User: The target is a NifB/NifX family molybdenum-iron cluster-binding protein from Eubacteriales.

Target sequence: MKICISSTMDKEGAIADKRFGRCPYYAIYDQATKDYHFIENEGLAEAHGAGLKAAQTMVDQGVQVVITGNVGPNALRVLDAGHIKTFAMKGNKVEDQIKYYQAGELKEITTPGAPHGGKGRNGFGHQR

Starting antibody Fv: VH: QVQLVQSGAEVKKPGSSVKVSCKASGGTFTYGSSSWVRQAPGQGLEYLGWIVTNNGNKKYNEKFKGRVTITADKSTSTAYMELSSLRSEDTAVYYCAREVLILTEDGDLEEYWGQGTMVTVSS VL: DVVMTQSPLSLPVTLGQPASISCRSSQSVLNSNGSNDLYWFQQRPGQSPRRLIYKISNRDSGVPDRFSGSGSGTDFTLKISRVEAEDVGVYYCMQEGMSSTTFGQGTKLEIK

Backbone model:
């Protein structure tokens, strides 16, 4: 099983990033090998669709679990279609998220957050 | 515009196998899964399993584990469900469903269903 | 396995009135790796099923806003604020967990 954590850095000891679509890095943990693999968020510079592109990447990587803070509506639909379960992080360290997940301490994200970064904000930002 | 077309109705004997195909036409790549559901005459829906075409991740309903095989051919945009060791209780309409990502500003994911394939198991 | 129990199984409704369908799971979806991915499907007479609601409360594309889903734990509800003639059919809840995926037995909605 592969588990993705949204991350602020591409190294061990990283602080988790609450933003699924706008974090700079993703930590991919492989439970079989117990190794981390870090990838850059290539959609970070995108005006729209960063969260959607991130979700597509997780499907392509064979990820089955995502641990993050906030996920947009389109990203959540793509993750769901890829049978990827999404959980709210606890605390602030990437390394600790695996422990919390395995202990069943994380709450699943089933309702998307307000659109942001990828779809505008508060309606006023959406009027493009 | 996008359409899922399933293979035609089949009549099978007990103990044989059936393989139902589900082809996407309309020419779009999809992100997500191909899912299979069946419905016996006059009965409710029963889930068979899914496959994620991008990465090959799959899961079967435990009730059918060992008898059901779900595969996908990305090059032909076709998913397959094979059910072995058929019994009369397997008489049902078999549906496929797939998610298709519609590339818009909002990036909508749309779900499509095939027309259903009637499989009749009788001696 | 998780058993999904729907209530009522038959739901006659006057046109323009609200309708409510209950779905109960035999197990809480807040388990050790737990979550309840709960879905609602509609099957109109003679048609293939159609997903209405994903992950408890999110409407699929093209689903009218008169449909809403809610619930948590073991208890979930689909509401139709004003029933229209096109809403006739059978409604199914479905749970998807790490271990199983199961439908409820269905609720037949009819206009009386």
């Amino acid at each position: 099983m592969k588990i993705c954590i949204s991350s602020t850095m591409d190294k061990e000891g990283a602080i988790a990033d609450k933003r699924f679509g706008r974090c700079p890095y993703y930590a991919i943990y492989d439970q079989a090998t117990k190794d981390y693999h870090f990838i850059e968020n290539e959609g970070l510079a995108e005006a729209h669709g960063a969260g959607l592109k991130a979700a597509q990447t997780m499907v392509d990587q064979g990820v089955q679990v995502v641990i993050t803070g906030n996920v947009g509506p389109n990203a959540l639909r793509v993750l769901d279609a890829g049978h990827i379960k999404t959980f709210a992080m606890k605390g602030n360290k990437v390394e600790d998220q695996i422990k919390y997940y395995q202990a069943g301490e994380l709450k699943e994200i089933t309702t998307p957050g307000a659109p942001h970064g990828g779809k505008g904000r508060n309606g006023f930002g959406h009027q493009r | 515009q996008v359409q899922l077309v399933q293979s035609g109705a089949e009549v099978k004997k007990p103990g044989s196998s059936v393989k139902v195909s589900c082809k996407a036409s309309g020419g779009t790549f999809t992100y997500g899964s191909s899912s299979w559901v069946r419905q016996a005459p006059g009965q409710g829906l029963e889930y068979l399993g899914w496959i994620v075409t991008n990465n090959g991740n799959k899961k079967y309903n435990e009730k059918f584990k060992g008898r059901v095989t779900i595969t996908a051919d990305k090059s032909t945009s076709t998913a397959y469900m094979e059910l072995s060791s058929l019994r009369s209780e397997d008489t049902a309409v078999y549906y496929c469903a797939r998610e298709v990502l519609i590339l818009t500003e909002d990036g909508d994911l749309e779900e499509y269903w095939g027309q259903g394939t009637m499989v009749t198991v009788s001696s | 396995d998780v058993v999904m129990t729907q209530s009522p199984l038959s739901l006659p409704v006057t046109l323009g009135q609200p309708a409510s369908i209950s779905c109960r799971s035999s197990q809480s979806v807040l388990n050790s790796n737990g979550s309840n991915d709960l879905y609602w499907f509609q099957q109109r007479p003679g048609q293939s099923p159609r997903r209405l609601i994903y992950k408890i409360s999110n409407r699929d594309s093209g689903v009218p806003d008169r449909f809403s889903g809610s619930g948590s734990g073991t208890d979930f509800t689909l509401k139709i604020s004003r029933v229209e003639a096109e809403d006739v059919g059978v409604y199914y809840c479905m749970q998807e967990g790490m271990s199983s995926t199961t439908f409820g037995q269905g609720t037949k909605l009819e206009i009386k």

All structures and binding effects here are computed predictions, not laboratory measurements. Numbering is sequential along each chain, with H: marking the heavy chain, L: the light chain and no prefix the target.

L:Asn58 hydrogen-bonds to the backbone of Thr110. Which way does L:N58I move binding?

Reply: Neither way, by prediction. Isoleucine only grazes Thr110, and the pose shifts, trading some heavy-chain contacts. The hydrogen bond appears dispensable.

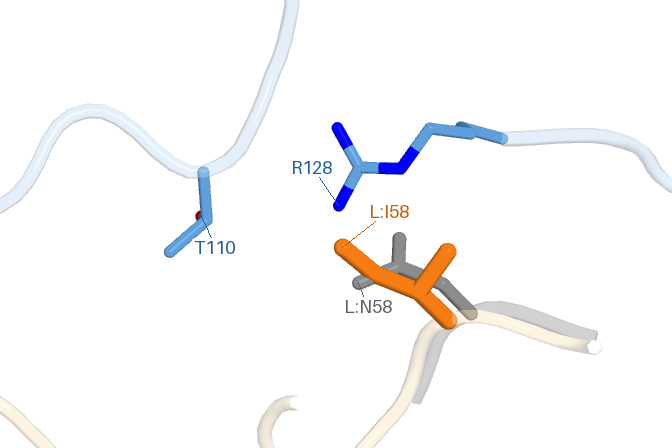
L:N58I near Thr110 and Arg128, with the old binder overlaid on the new pose (old side chain gray, new orange, target blue). Only one of the repeated predictions is pictured each time, with dashes for its possible hydrogen bonds; only those that persist from model to model count as bonds in the text.

User: L:Met98 rests against Lys85. Does L:M98V favour or disfavour binding?

Reply: It is predicted to do neither. The shorter valine has no lasting target contact, so the methionine's packing probably adds little.

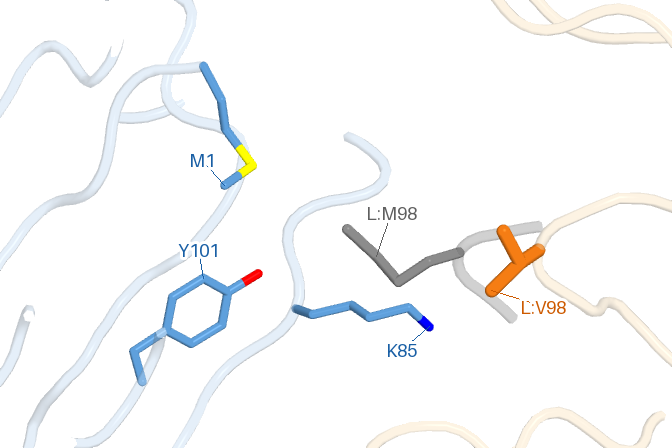
L:M98V with target residues Met1, Lys85 and Tyr101.

User: L:Ser32 shares a backbone hydrogen bond with Gly104. L:Lys55 lies against Leu76, Asp80 and Thr110 and forms salt bridges with Asp80 and Glu108. Does L:S32E/L:K55N make a stronger partner?

Reply: No, a far weaker one is predicted, with no reliable pose. Removing a positive charge between two target acids is a plausible cause, though the added glutamate may also contribute.

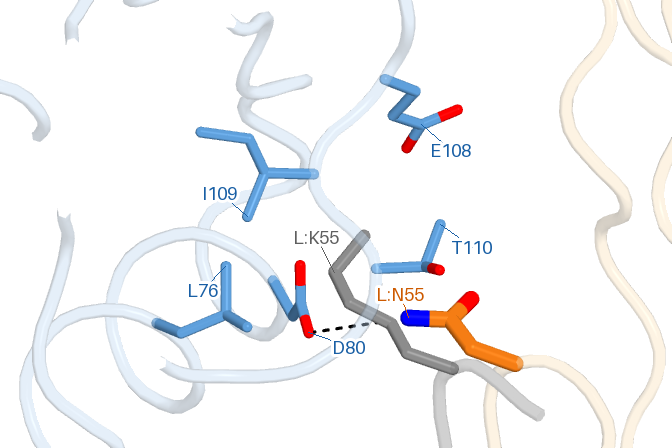
L:K55N with Leu76, Asp80, Glu108 and Thr110.

User: L:K55H/L:S61W replaces that same lysine and a serine that just brushes Arg77. How does binding change?

Reply: Predicted binding deteriorates, and the mutant cannot be placed with confidence. Histidine is shorter than lysine and mostly neutral, so it probably pairs poorly with the acids. Both mutants lacking L:Lys55 suffer, although neither isolates its loss.

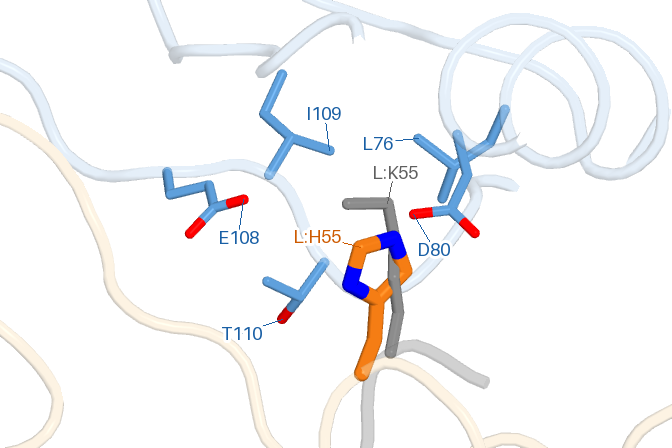
L:K55H with Leu76, Asp80, Glu108 and Thr110.

User: L:Asn33 skims Phe87, Tyr101 and Gly104. L:Asp37 forms a salt bridge with Lys85 but sits near the like charges of Asp80 and Glu108. Does L:N33F/L:D37W favour binding?

Reply: The predicted effect is neutral. Phenylalanine meets Tyr101, while tryptophan lies against Asp80 and hydrogen-bonds to Glu108. Losses elsewhere may offset these gains, including the hydrogen bonds from H:Trp50 to His83 and from L:Tyr39 to Asp80.

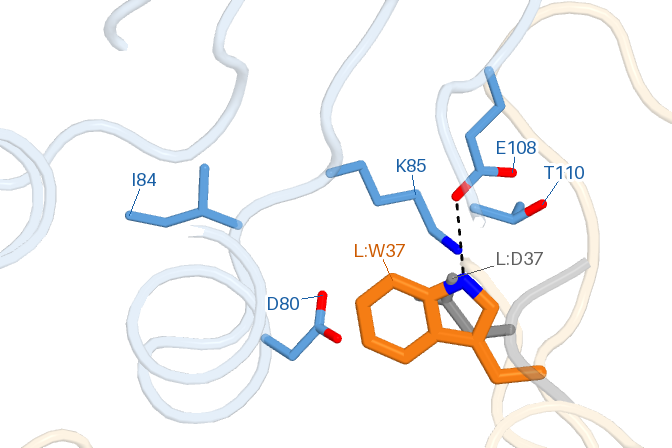
L:D37W with Asp80, Lys85, Glu108 and Thr110.

User: H:Ser33 hydrogen-bonds to His83 and the backbone of Ala81, and the backbone of L:Asn36 bonds to Glu108. Is H:S33T/L:N36I a stronger partner?

Reply: No, it is predicted to be far weaker, and there is no trustworthy pose to inspect. Threonine keeps the hydroxyl, but its extra methyl may crowd a close fit. Alternatively, isoleucine may distort the light-chain loop.

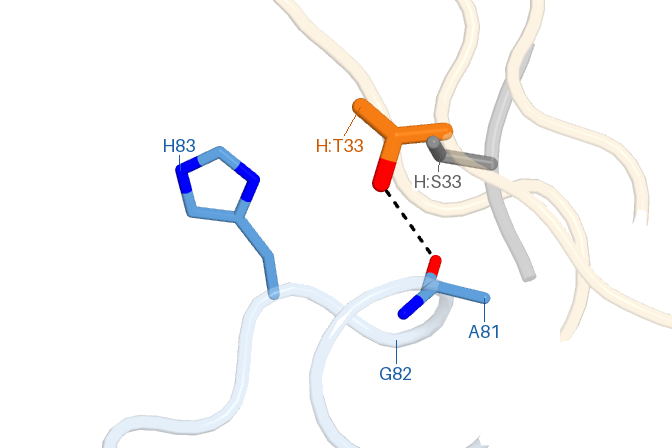
H:S33T with Ala81, Gly82 and His83.

User: H:Leu109 touches Arg77 and Ala81, and its backbone hydrogen-bonds to Arg77. Where does binding go when it changes along with that serine, in H:S33R/H:L109V?

Reply: Computed binding falls sharply, again without a dependable pose. Arginine may be too large for the serine's site, and valine may fall short where leucine reaches. Both replacements of H:Ser33 accompany large losses, but each comes with a second substitution.

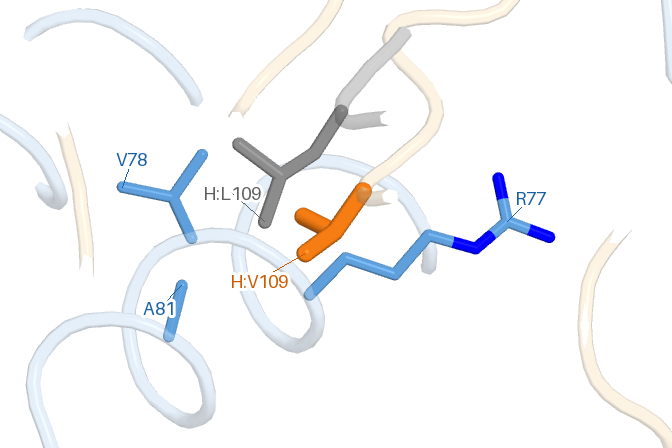
H:L109V with Arg77, Val78 and Ala81.

User: The framework residue L:Tyr54 leans on Arg77. Does L:Y54Q help or hinder binding?

Reply: Neither, in the predictions. Glutamine makes no persistent contact, and L:Tyr39 loses its hydrogen bond to Asp80, which suggests that neither the ring nor that bond is essential here.

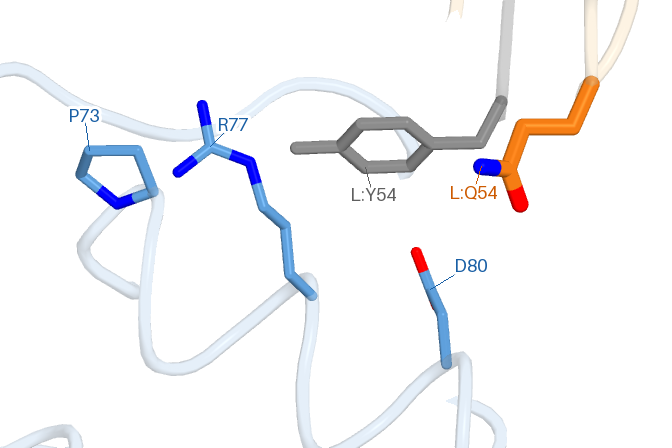
L:Y54Q with Pro73, Arg77 and Asp80.

User: L:Gly34 scarcely reaches Phe87 and Glu108. Does L:G34Y give the target a stronger partner?

Reply: No, an equivalent one is expected. Tyrosine settles against Phe87, Tyr101, Gly104 and Leu106 and hydrogen-bonds to the backbone of Tyr101. The contacts do not explain why this brings no gain. The starting Fv remains the best design so far.

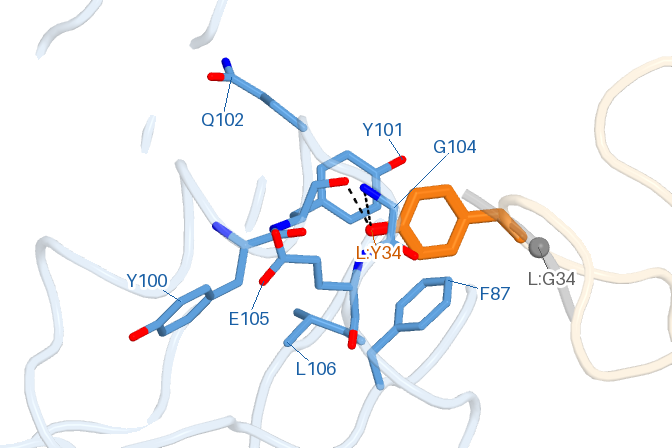
L:G34Y with Phe87, Tyr101, Gly104 and Leu106.

User: H:Glu99, in CDR-H3, sits against Ala81. In which direction does H:E99I take binding?

Reply: Predicted binding improves, and this mutant is carried forward as the best design so far. Isoleucine keeps the Ala81 contact. Elsewhere, L:Tyr54 gains packing against Asp80, while L:Lys55 loses its salt bridge to that residue. A hydrocarbon probably suits the alanine's methyl better than a carboxylate, which is costly to pull out of water.

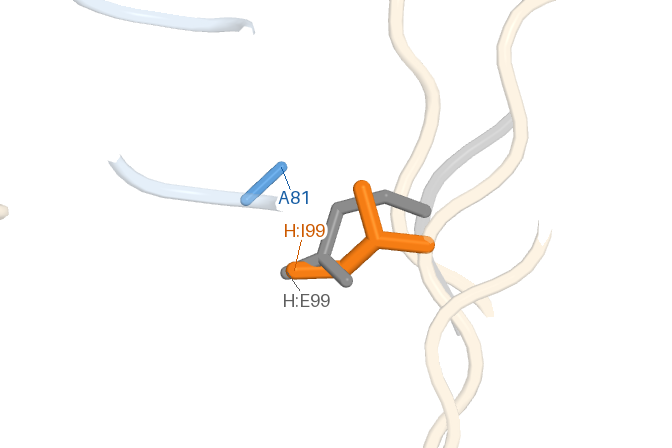
H:E99I with Ala81.

User: In that design, L:Met98 still contacts Lys85. Does adding L:M98R favour or disfavour binding?

Reply: It does neither to modelled binding. Arginine finds no stable partner, and L:Glu96 loses its hydrogen bonds to His83 and Lys85. As with valine, the result suggests that this position contributes little.

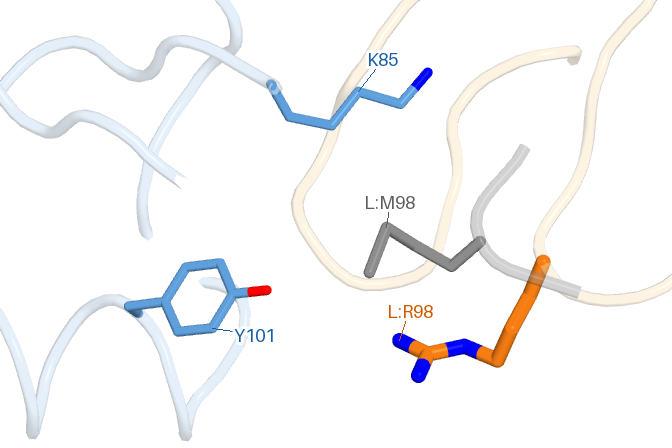
L:M98R with Lys85 and Tyr101.

User: H:Val52, in CDR-H2, lies against Gly82. Is H:V52Y a stronger partner than the best design so far?

Reply: No, it is predicted to be weaker. Tyrosine hydrogen-bonds to Gln56 and touches Val59, but H:Asn54 loses its packing against Val59, H:Asn55 its packing against Gly62, and H:Asn57 its hydrogen bond to the Gly62 backbone. The large ring probably displaces the loop, costing more than it adds.

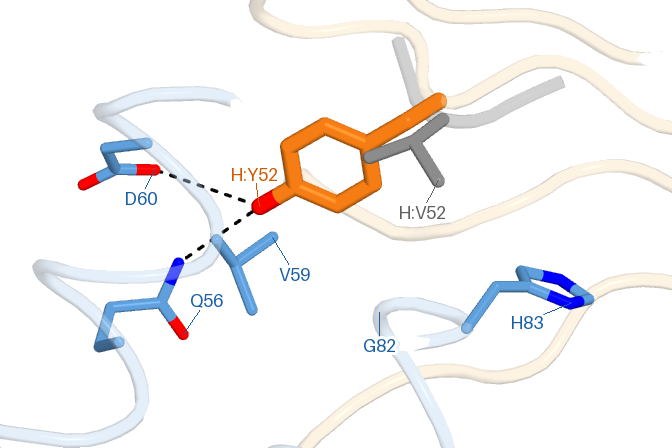
H:V52Y with Gln56, Val59, Asp60, Gly82 and His83.

User: L:Ser35 touches Phe87 and hydrogen-bonds to Glu108, while L:Asp37 pairs with Lys85. What happens to binding with L:S35I/L:D37M?

Reply: It is predicted to deteriorate greatly, leaving the pose uncertain. These nonpolar side chains can supply neither the hydrogen bond nor the salt bridge. Tryptophan is tolerated in place of L:Asp37 in an earlier pair, so losing the serine, or both polar groups together, may be the cause.

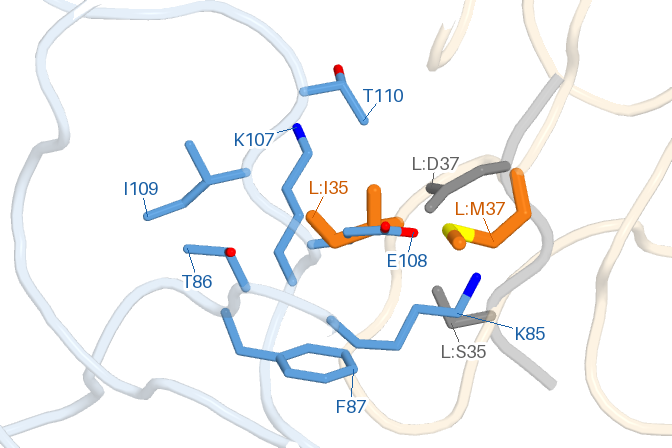
L:S35I/L:D37M overlaid on the earlier design's pose, with Lys85, Phe87 and Glu108.

User: H:Ser34 has no consistent target contact, and L:Asn33 now rests on Gly104. Does H:S34D/L:N33Y favour or disfavour binding?

Reply: It favours predicted binding, and both substitutions are kept. Tyrosine covers Tyr101 as well as Gly104, while the aspartate makes no lasting contact. Aromatic packing may help, but L:Phe33 and L:Tyr34 also reach Tyr101 in mutants that gain nothing. The aspartate could act indirectly on its loop, so neither substitution can take the credit alone.

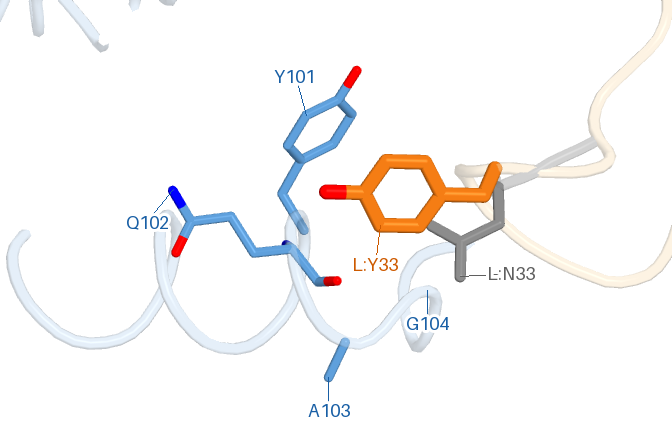
L:N33Y with Tyr101, Gln102, Ala103 and Gly104.

User: Which design is best overall?

Reply: The one carrying H:S34D/H:E99I/L:N33Y. Its predicted binding is far better than that of the starting Fv, with moderate confidence in the modelled interface.

Final sequence: VH: QVQLVQSGAEVKKPGSSVKVSCKASGGTFTYGSDSWVRQAPGQGLEYLGWIVTNNGNKKYNEKFKGRVTITADKSTSTAYMELSSLRSEDTAVYYCARIVLILTEDGDLEEYWGQGTMVTVSS VL: DVVMTQSPLSLPVTLGQPASISCRSSQSVLNSYGSNDLYWFQQRPGQSPRRLIYKISNRDSGVPDRFSGSGSGTDFTLKISRVEAEDVGVYYCMQEGMSSTTFGQGTKLEIK

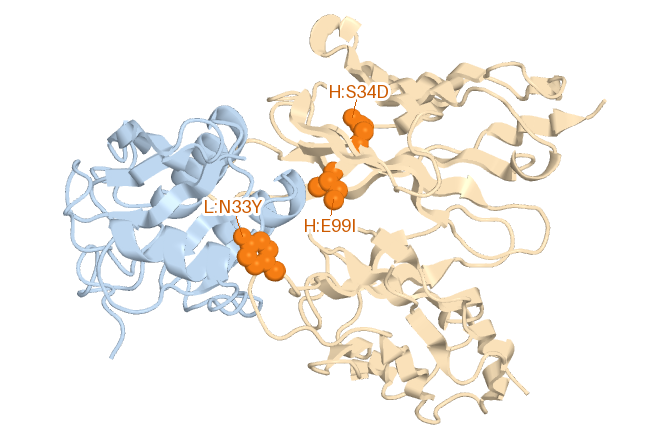
The final complex, with the target pale blue, the binder pale orange and the substituted side chains as orange spheres.

User: What does this target want from a binder?

Reply: Around Ala81, Gly82 and His83, the predictions favour a close fit: nonpolar H:Ile99 rather than an acid, compact H:Val52, and probably small, polar H:Ser33. H:Trp50 contacts His83, H:Leu109 covers Arg77 and Val78, and the CDR-H2 asparagines bond to Val59, Asp60 and Gly62.

On the light chain, they favour positive L:Lys55 near Asp80 and Glu108, polar L:Ser35 beside Glu108, and aromatic L:Tyr33 against Tyr101, together with H:Asp34, although all these preferences rest on paired substitutions. L:Tyr54, L:Asn58 and L:Met98 tolerate the replacements tried, and extra contacts alone do not ensure a gain.

The predictions argue against a bulky ring at H:Val52 and, less certainly, against enlarging H:Ser33, removing the charge of L:Lys55, or making L:Ser35 and L:Asp37 nonpolar together.